The binder covers a mostly helical surface of an HPt domain-containing protein from Alteromonas, where nonpolar side chains lie among charged ones. It is a nanobody, and residues are numbered sequentially along each chain, without an antibody numbering scheme. All the structures here are predictions, and every effect on binding is computed from them, not measured.

Target sequence: MNPDTLASQYTNSELWNRSAALGRLAGNETLLNRIADMFIAQIGQKQSQLQSAIDAEDAEAIRFESHSIKGVSGDVGADAVRQKSAEMEQLAKLGVLEDMPEHMLQLSVLIRATTMLMEKK

Starting nanobody: QVQLQESGGGLVQAGGSLRLSCAASGRTFSSAIMGWFRQAPGTEREFVAAIDSSDGSTYYADSVKGRFTISIDKAKNTVYLQMNSLKPEDTAVYYCAAMLGYADSSPEGYWGQGTQVTVSS

Predicted starting complex, target first:
Amino acid sequence: MNPDTLASQYTNSELWNRSAALGRLAGNETLLNRIADMFIAQIGQKQSQLQSAIDAEDAEAIRFESHSIKGVSGDVGADAVRQKSAEMEQLAKLGVLEDMPEHMLQLSVLIRATTMLMEKK
Amino acid sequence: QVQLQESGGGLVQAGGSLRLSCAASGRTFSSAIMGWFRQAPGTEREFVAAIDSSDGSTYYADSVKGRFTISIDKAKNTVYLQMNSLKPEDTAVYYCAAMLGYADSSPEGYWGQGTQVTVSS
Repeated sequence: MNPDTLASQYTNSELWNRSAALGRLAGNETLLNRIADMFIAQIGQKQSQLQSAIDAEDAEAIRFESHSIKGVSGDVGADAVRQKSAEMEQLAKLGVLEDMPEHMLQLSVLIRATTMLMEKK
Repeated sequence: QVQLQESGGGLVQAGGSLRLSCAASGRTFSSAIMGWFRQAPGTEREFVAAIDSSDGSTYYADSVKGRFTISIDKAKNTVYLQMNSLKPEDTAVYYCAAMLGYADSSPEGYWGQGTQVTVSS
């Protein structure tokens, strides 16, 4: 799928729901910005670990890494990434792996689009 | 896997003080953001305070600023919330939480079981 086409299906708030995340932190913008920086710093390694699990066809490793991405995405308000990783986690729990490479490509596009928004903060 | 256990709650008169503790077992806090949240009956869980374990930066909700102090003892893997000048509106169950920055990529934001703080007038 064309990365620009997939990302265009999402609003900026779906990619990074800054407003909801800020509300959960009682309006602490500096704290949210710090959490976003930590997400940007961590997410590349988590992507690599998930890709390795997919290459190995290791359903439990895929479940674990997808769940990890879902958790950190939820903390920061990266709603589109959270949603896609939650889908991948559920498929891994069921042992349904045949479309994981396509899901991973989509996840990677969403992560890039989200982190680009976070970097402009 | 990280497990969080809060303690130090109790009944105290308005104007009094309590110190809450949150002990973590499992992994260390080397790069975590640790926080306290609270929930009174019939309300949403609200942010109270957070500390960045990497550099000691602290963050507070406006409602507790100047009265509450968050701190961390990395050697004991424990986060503290010193609560002074307590008011009846501080009455709630207080939860410790870990956000982003776990070295082992823990897949869940963890909450403890909570500790009750009751401030009588």

At the outset, the binder's Ile33 in CDR1 rests on target Leu31 and Met38, while framework Phe47 covers target Leu25, Ala26 and Leu31. From CDR2, Asp52 and Ser54 engage target Arg34, and Tyr59 lies against target Thr30 and Leu31. CDR3 reaches across to target Ile35, Val72, Asp75, Phe64 and His67. Every swap below is in the binder, and each mutant is built on and compared with the working design, meaning the best one so far.

The first mutant is Ser106Arg/Pro107Ser/Glu108Lys in CDR3. Ser106 grazes target Ser68, Pro107 rests on target Phe64 and His67, and Glu108 also meets His67. Grafting these swaps onto the working design leaves its predicted grip about the same, so they are not kept. Positions 107 and 108 lose steady contact, Arg106 only brushes Phe64, and Leu100 gains a backbone hydrogen bond to target Gln42. The lost contacts may matter little, or the new bond may offset them.

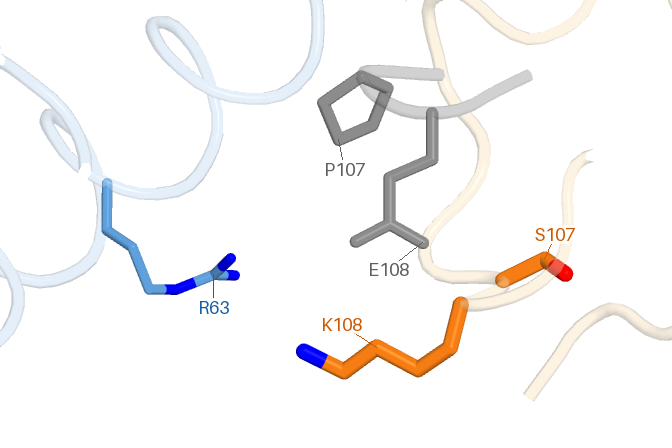
Pro107Ser and Glu108Lys near target Arg63, with the old binder laid onto the new pose; old side chains are gray, new ones orange and target residues blue. The close-ups each come from a single predicted structure, whose polar contacts are dashed; the discussion ignores those that don't recur across predictions.

Next comes Tyr59Val/Leu100Pro/Gly101Tyr. Tyr59 covers target Thr30 and Leu31, and Gly101 skims target Met38 and Gln42. Leu100 sits among target Ile35, Met38, Val72 and Asp75, with a backbone hydrogen bond to Asp75. Should the binder carry these swaps, its predicted affinity falls sharply. No reliable pose emerges. Proline has no backbone NH to donate and restricts the loop, which makes it one plausible cause.

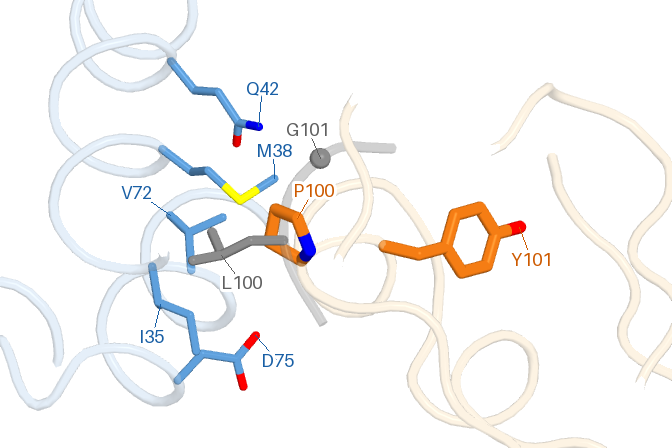
Leu100Pro and Gly101Tyr with target Ile35, Met38, Gln42, Val72 and Asp75.

In Asp52Asn/Asp104Glu, the outgoing Asp52 forms a salt bridge with target Arg34, while CDR3's Asp104 hardly reaches target Phe64. This pair underperforms the working design in the prediction. Asn52 only grazes target Arg34 and Met38, and Glu104 stays marginal. The binder's Asp55 picks up a bridge to Arg34 and its Ala50 meets target Leu31, but these apparently cannot make up for the lost charge at 52.

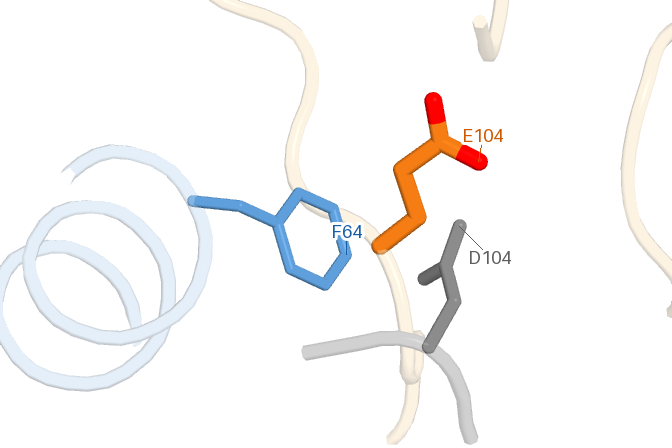
Asp104Glu near target Phe64, with the old binder laid onto the new pose.

Ile33Gln/Asp52Tyr/Ser54Thr replaces the isoleucine on target Leu31 and Met38, along with the residues that salt-bridge and hydrogen-bond to target Arg34. As far as predicted binding goes, it is strongly detrimental. The complex cannot be modelled with confidence. A polar group on a greasy patch and a bulky neutral ring beside the arginine could both contribute.

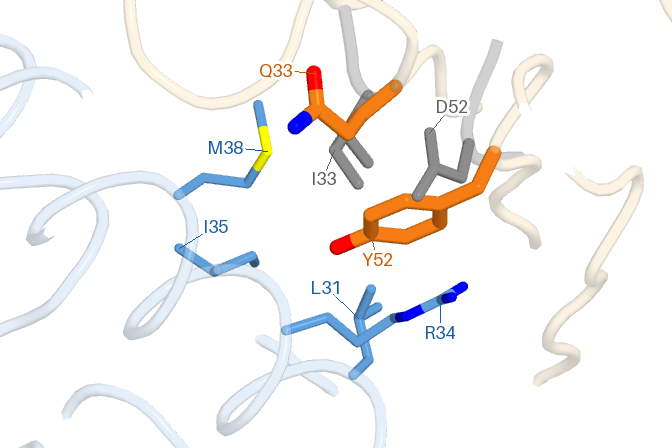
Asp52Tyr and Ile33Gln with target Leu31, Arg34, Ile35 and Met38.

Met99Phe/Ala103Gly/Ser105Val changes CDR3 residues that do little so far. Met99 brushes target Ile35 and Asp75, Ala103 has no steady partner, and Ser105 grazes target Phe64. Adding this set improves the predicted grip, and the mutant becomes the working design. The pose shifts, with Phe99 settling on target Leu25 and Ile35 and Gly103 skimming target Gly71, Val72 and Asp75. Val105 lies against Asp75 and hydrogen-bonds to it through the backbone.

The binder's unchanged Asp104 now rests on Gly71 and forms a salt bridge with target Arg82, although it also comes close to the like charge of Asp75. The ring probably fills the nonpolar patch better, and glycine may help the loop turn, but no one swap can take the credit.

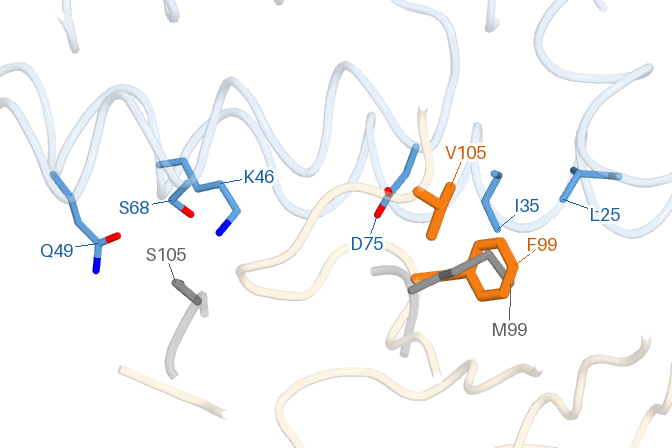
Met99Phe and Ser105Val with target residues including Leu25, Ile35 and Asp75.

Phe99Met/Tyr102Arg/Asp104Glu alters the ring on target Leu25 and Ile35, the tyrosine now on target Phe64 and His67, and the aspartate bridging to target Arg82. With these swaps, affinity is expected to fall. The pose moves, Met99 makes only glancing contacts, Arg102 brushes target Lys46, and Glu104 has no steady partner. The binder's Val105 and Ser106 also let go of target Asp75 and Gly74, suggesting that this stretch of loop seats as a unit.

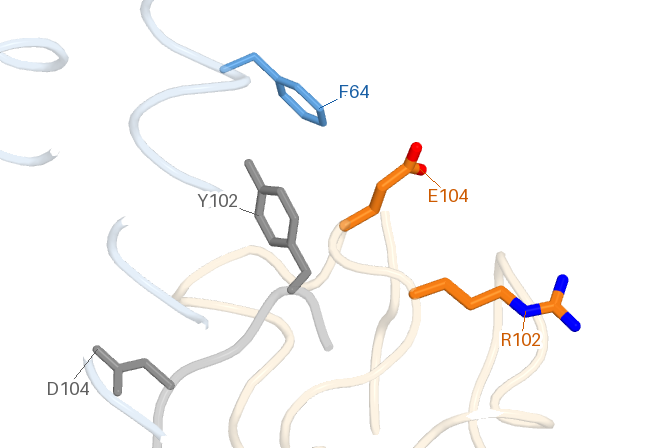
Asp104Glu and Tyr102Arg near target Phe64, with the old binder laid onto the new pose.

The next mutant is Ile33Tyr/Leu100Val/Ser106Ala. Ile33 covers target Leu31 and Met38, Leu100's contacts now extend to target Phe39 and Gln42, and Ser106 rests on target Gly74 and hydrogen-bonds to target Arg82. It ranks far below the working design in predicted binding. Tyr33 adds contacts with target Ile35 and Arg34, but Val100, despite keeping the backbone bond, packs only against Ile35 and Met38. Ala106 loses the Arg82 bond, and Asp104 loses its bridge. Valine is probably too short for this pocket.

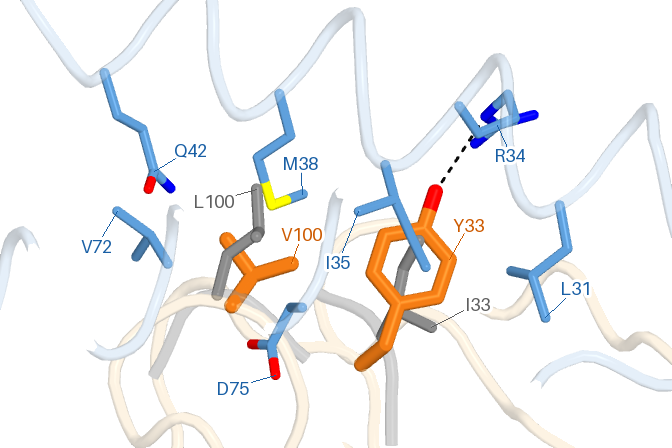
Leu100Val and Ile33Tyr with target residues including Leu31, Arg34, Ile35, Met38 and Val72.

Asp52Asn/Gly101Ser/Ser106Gln changes the partner of target Arg34, a glycine skimming target Val72 and Asp75, and the serine on target Gly74 and Arg82. For modelled binding, the combination is very harmful. No trustworthy pose comes out, so the cause is uncertain. Besides the lost charge, larger side chains may crowd the places where CDR3 runs close to the target.

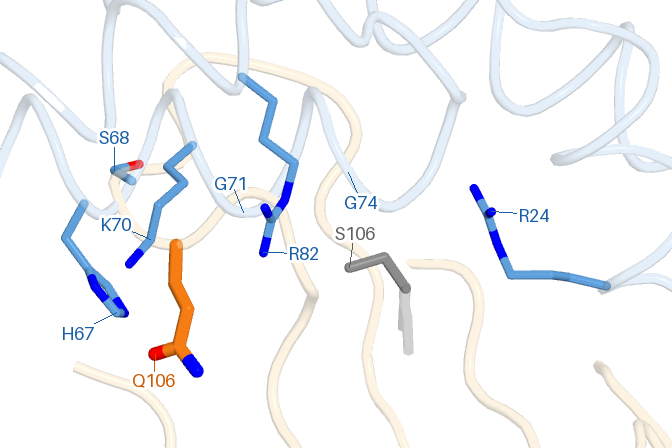
Ser106Gln laid onto the earlier design's pose, with target residues including Lys70, Gly71, Gly74 and Arg82.

Asp52Ser/Leu100Asn replaces the bridge to target Arg34 and the leucine in the pocket around target Ile35, Phe39 and Val72. Putting this pair into the working design loosens its predicted grip. Ser52 hydrogen-bonds to Arg34, as does Tyr59, and Asp55 supplies a salt bridge. Asn100, however, meets only target Met38 and Gln42, hydrogen-bonding to the latter. An amide is likely a poor trade for leucine in such nonpolar surroundings.

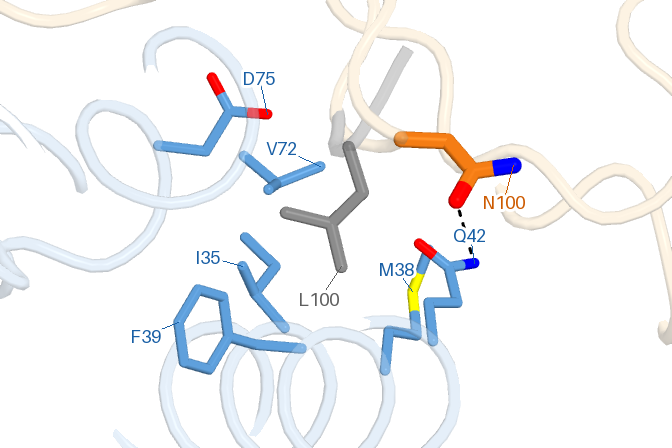
Leu100Asn with target Ile35, Met38, Phe39, Gln42, Val72 and Asp75.

Ala32Asp/Ile33Lys is confined to CDR1, where Ala32 grazes target Arg34 and Ile33 lies on target Leu31 and Met38. If the binder carries both, its computed affinity drops steeply. No dependable pose is found. Lysine would put a charge on a hydrophobic patch, close to the positive Arg34, which is a reasonable explanation, though Asp32 may share the blame.

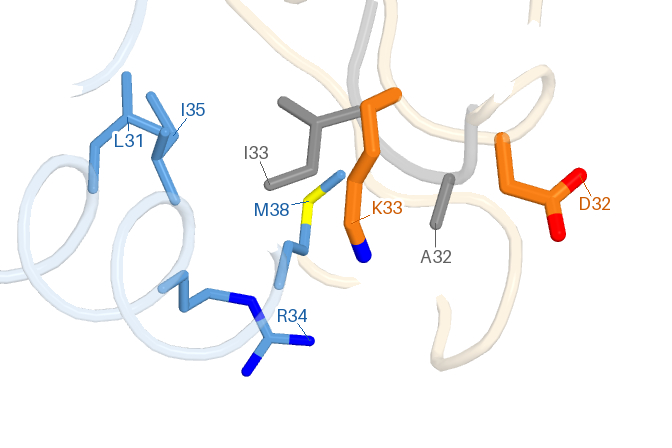
Ile33Lys and Ala32Asp with target Leu31, Arg34, Ile35 and Met38.

With Asp52His/Phe99Tyr/Pro107Lys, the old residues are the bridge to target Arg34, the ring on target Leu25 and Ile35, and a proline that now rests on target Arg24. This set is predicted to trail the working design. His52 hydrogen-bonds to Arg34 while Asp55 takes over the bridge. Tyr99 packs against Ile35 and target Asp75 but no longer Leu25, Lys107 finds no steady partner, and Ser106 leaves target Gly74. Thinner CDR3 packing may account for part of the decline.

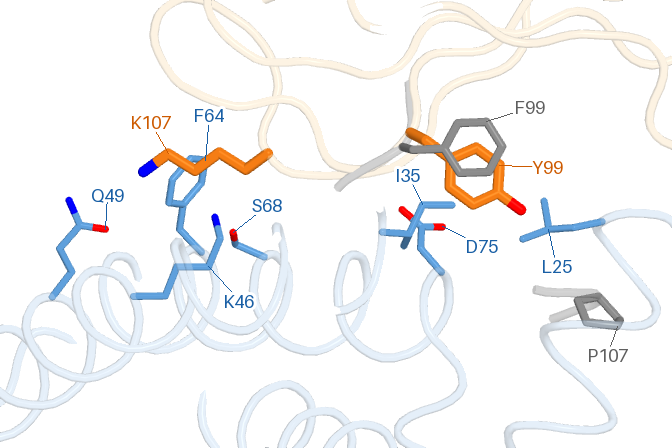
Phe99Tyr and Pro107Lys with target residues including Leu25, Ile35, Phe64 and Asp75.

Asp52Ser/Phe99Tyr/Leu100Phe changes the partner of target Arg34 and both residues flanking target Ile35. In terms of predicted binding, it is severely detrimental. Ser52 hydrogen-bonds to Arg34, and both new rings retain most of the old packing. However, the pose shifts, position 100 loses its backbone bond to target Asp75, and Asp104 leaves target Gly71 and Arg82. The added bulk may push the loop out of register.

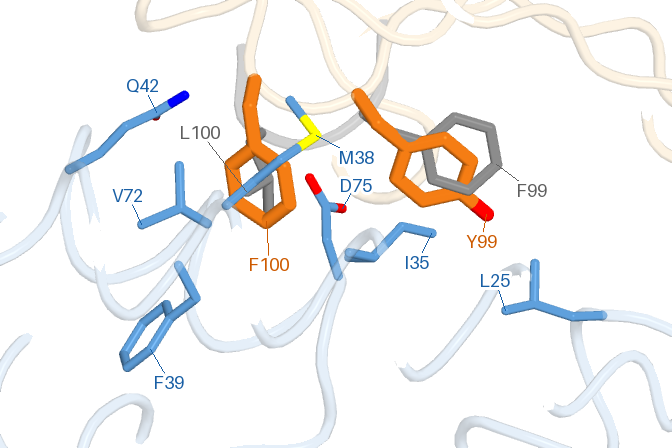
Leu100Phe and Phe99Tyr with target residues including Leu25, Ile35, Phe39, Val72 and Asp75.

In Ile33Phe/Phe99Thr/Gly101Arg, the outgoing residues touch target Leu31 and Met38, target Leu25 and Ile35, and, lightly, target Val72 and Asp75, respectively. Grafting it onto the working design greatly weakens the modelled grip. Phe33 keeps the old contacts and adds target Arg34, and Arg101 reaches target Gln42. In the shifted pose, though, Thr99 makes only slight contact, Leu100 leaves Met38, and Asp104 leaves target Gly71. Threonine seems too small to stand in for the ring.

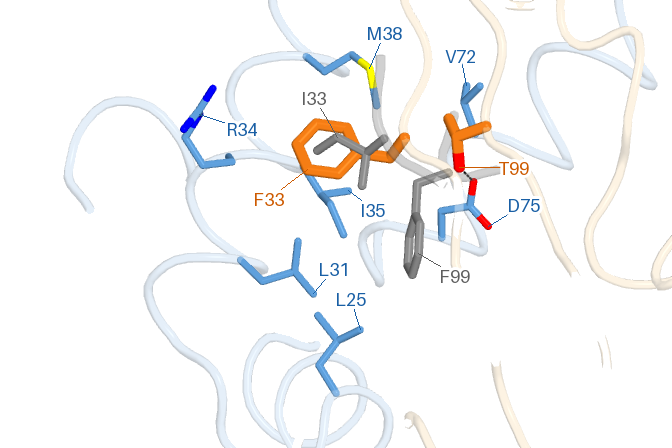
Ile33Phe and Phe99Thr with target residues including Leu25, Leu31, Arg34, Ile35 and Met38.

Leu100Met/Tyr102Gly replaces the pocket leucine, which is backbone-bonded to target Asp75, and the tyrosine on target Phe64 and His67. With this pair, predicted affinity rises, and it becomes the working design. Met100 keeps the backbone bond and packs against target Ile35, Met38, Phe39, Val72 and Asp75, while Gly102 has no steady contact. The contacts alone don't explain the gain. Flexible methionine may fit more comfortably, or glycine may relax the loop.

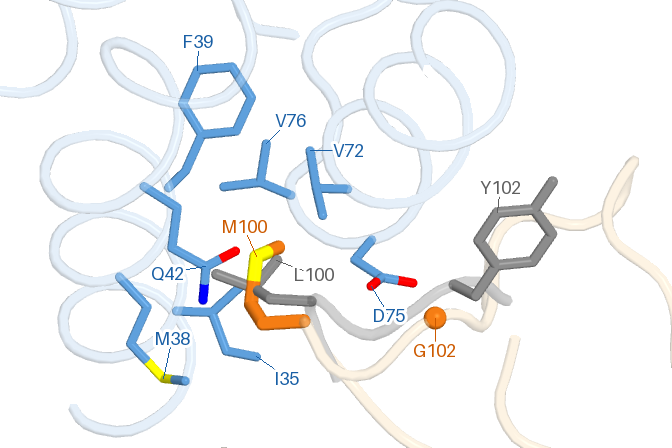
Leu100Met and Tyr102Gly with target residues including Ile35, Met38, Phe39, Val72 and Asp75.

Asp52Glu/Asp104Pro/Ser106Asn changes the aspartates bridging to target Arg34 and Arg82, plus the serine on target Gly74. Its computed standing is far below that of the working design. Glu52 still bridges to Arg34, but Ser54 loses its hydrogen bond there. Asn106 stays on Gly74, while Pro104 merely brushes target Asp75. Losing the Arg82 bridge and stiffening the loop are likely costs, and the longer acid may disturb CDR2.

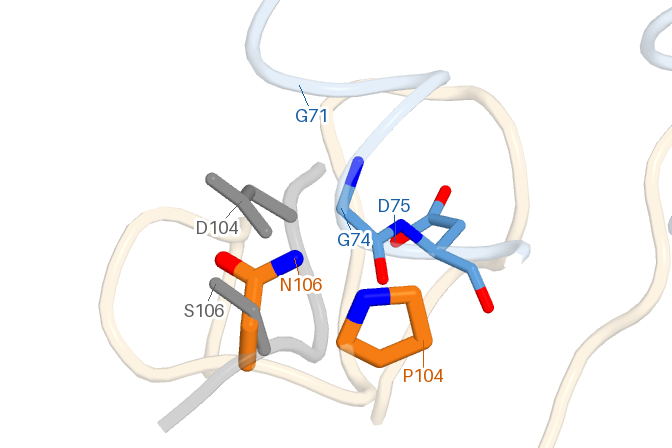
Asp104Pro and Ser106Asn with target Gly71, Gly74 and Asp75, the old binder laid onto the new pose.

Tyr59Thr/Met100Ile replaces the ring over target Thr30 and Leu31 and the methionine reaching target Phe39 and Val72. As far as the binding prediction goes, this does heavy damage. There is no credible pose to inspect. Threonine may leave Leu31 less well covered, and isoleucine, which branches next to the backbone, may suit the loop poorly.

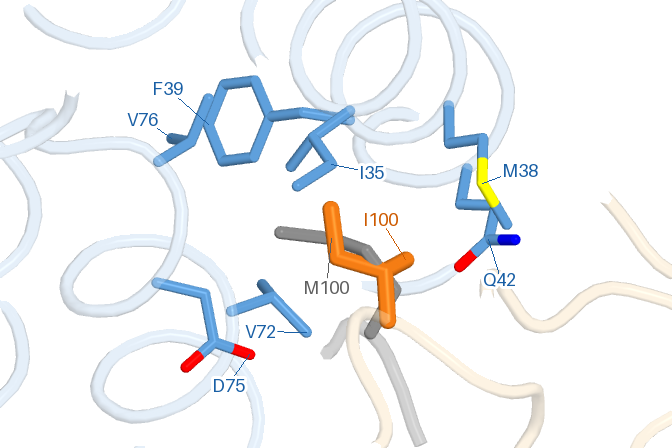
Met100Ile with target residues including Ile35, Met38, Phe39, Val72 and Asp75.

In Ser31Asn/Phe99Leu/Glu108Tyr, the binder's Ser31 and Glu108 only graze target Met38 and Arg82, respectively, while Phe99 rests on target Leu25, Ile35 and Asp75. Introducing these swaps loosens the predicted grip considerably. Asn31 remains marginal, and Tyr108 packs against and hydrogen-bonds to target Arg24. But the pose shifts, Leu99 makes only light contacts, and Met100 loses its backbone bond to Asp75. Being hydrophobic is apparently not enough at 99 without the ring's size and shape.

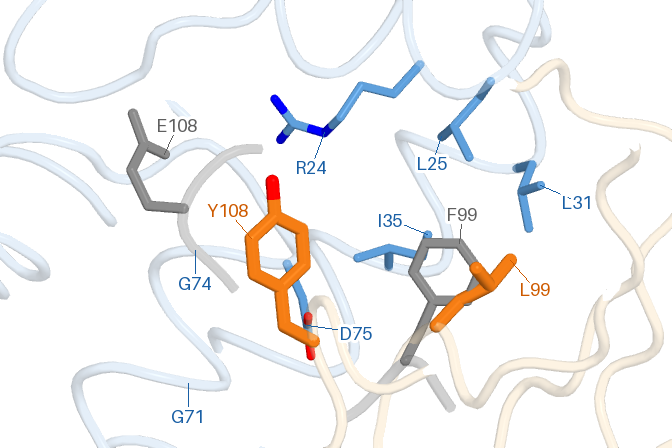
Phe99Leu and Glu108Tyr with target residues including Arg24, Leu25, Ile35 and Asp75.

Arg27Trp/Met100Ile/Pro107Asp changes a CDR1 arginine with no steady contact, the pocket methionine, and the proline on target Arg24. Should the binder carry these, its affinity is expected to fall. Trp27 stays out of the interface, and Asp107 only brushes target His67. Ile100 touches the same target residues as methionine, but both it and Val105 lack the backbone bond to target Asp75, and Asp104 loses its bridge to target Arg82. Filling the pocket seems insufficient if the loop sits differently.

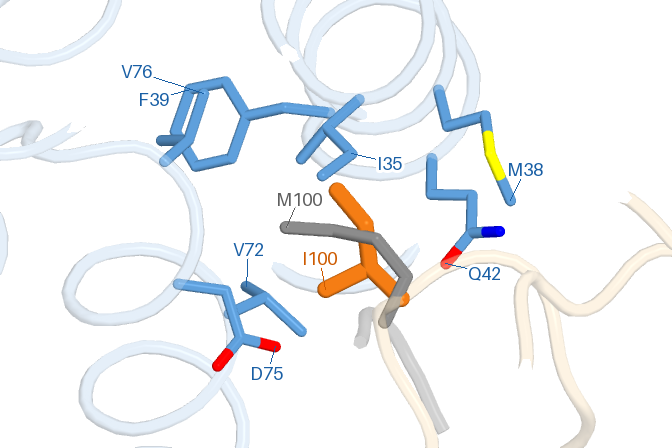
Met100Ile with target Ile35, Met38, Phe39, Gln42, Val72, Asp75 and Val76.

The best design overall carries Met99Phe/Leu100Met/Tyr102Gly/Ala103Gly/Ser105Val, all in CDR3. It is predicted to bind far better than the starting nanobody, and its modelled interface is a confident one.

Final sequence: QVQLQESGGGLVQAGGSLRLSCAASGRTFSSAIMGWFRQAPGTEREFVAAIDSSDGSTYYADSVKGRFTISIDKAKNTVYLQMNSLKPEDTAVYYCAAFMGGGDVSPEGYWGQGTQVTVSS

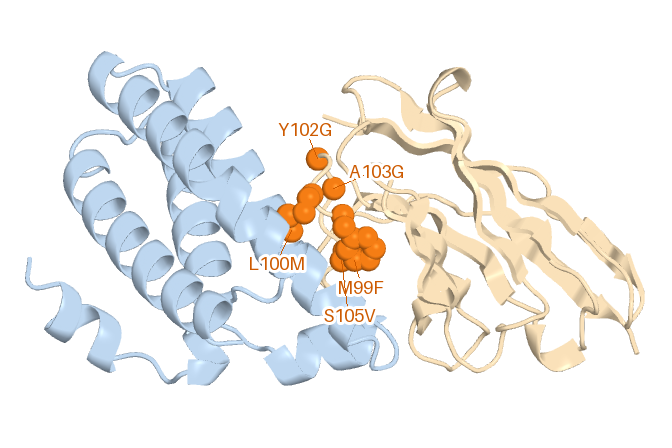
The whole final complex, with the target pale blue, the binder pale orange and side chains that differ from the start as orange spheres.

What the predictions favor is snug nonpolar cover in the middle of this surface, with acids meeting the flanking arginines. On the binder, that means Phe99 over target Leu25 and Ile35, and methionine or leucine at 100 in the pocket lined by target Ile35, Met38, Phe39 and Val72. Ile33, Phe47 and Tyr59 cover the area around target Leu31. Asp52 and Ser54 hold target Arg34, and Asp104 pairs with target Arg82. The preferred CDR3 has glycines at 101 to 103, backbone hydrogen bonds from 100 and 105 to target Asp75, and Ser106 and Pro107 against target Gly74 and Arg24.

The predictions disfavor mutants with polar, charged or aromatic residues at 33, anything tried in place of phenylalanine at 99, and proline, polar, aromatic or beta-branched residues at 100. The same goes for those replacing Asp52, Tyr59 or Asp104, even where an aspartate only becomes glutamate. Since the swaps always come in groups, each positional preference is an inference. Across these mutants, extra contacts at the edges do not appear to pay for unseating CDR3.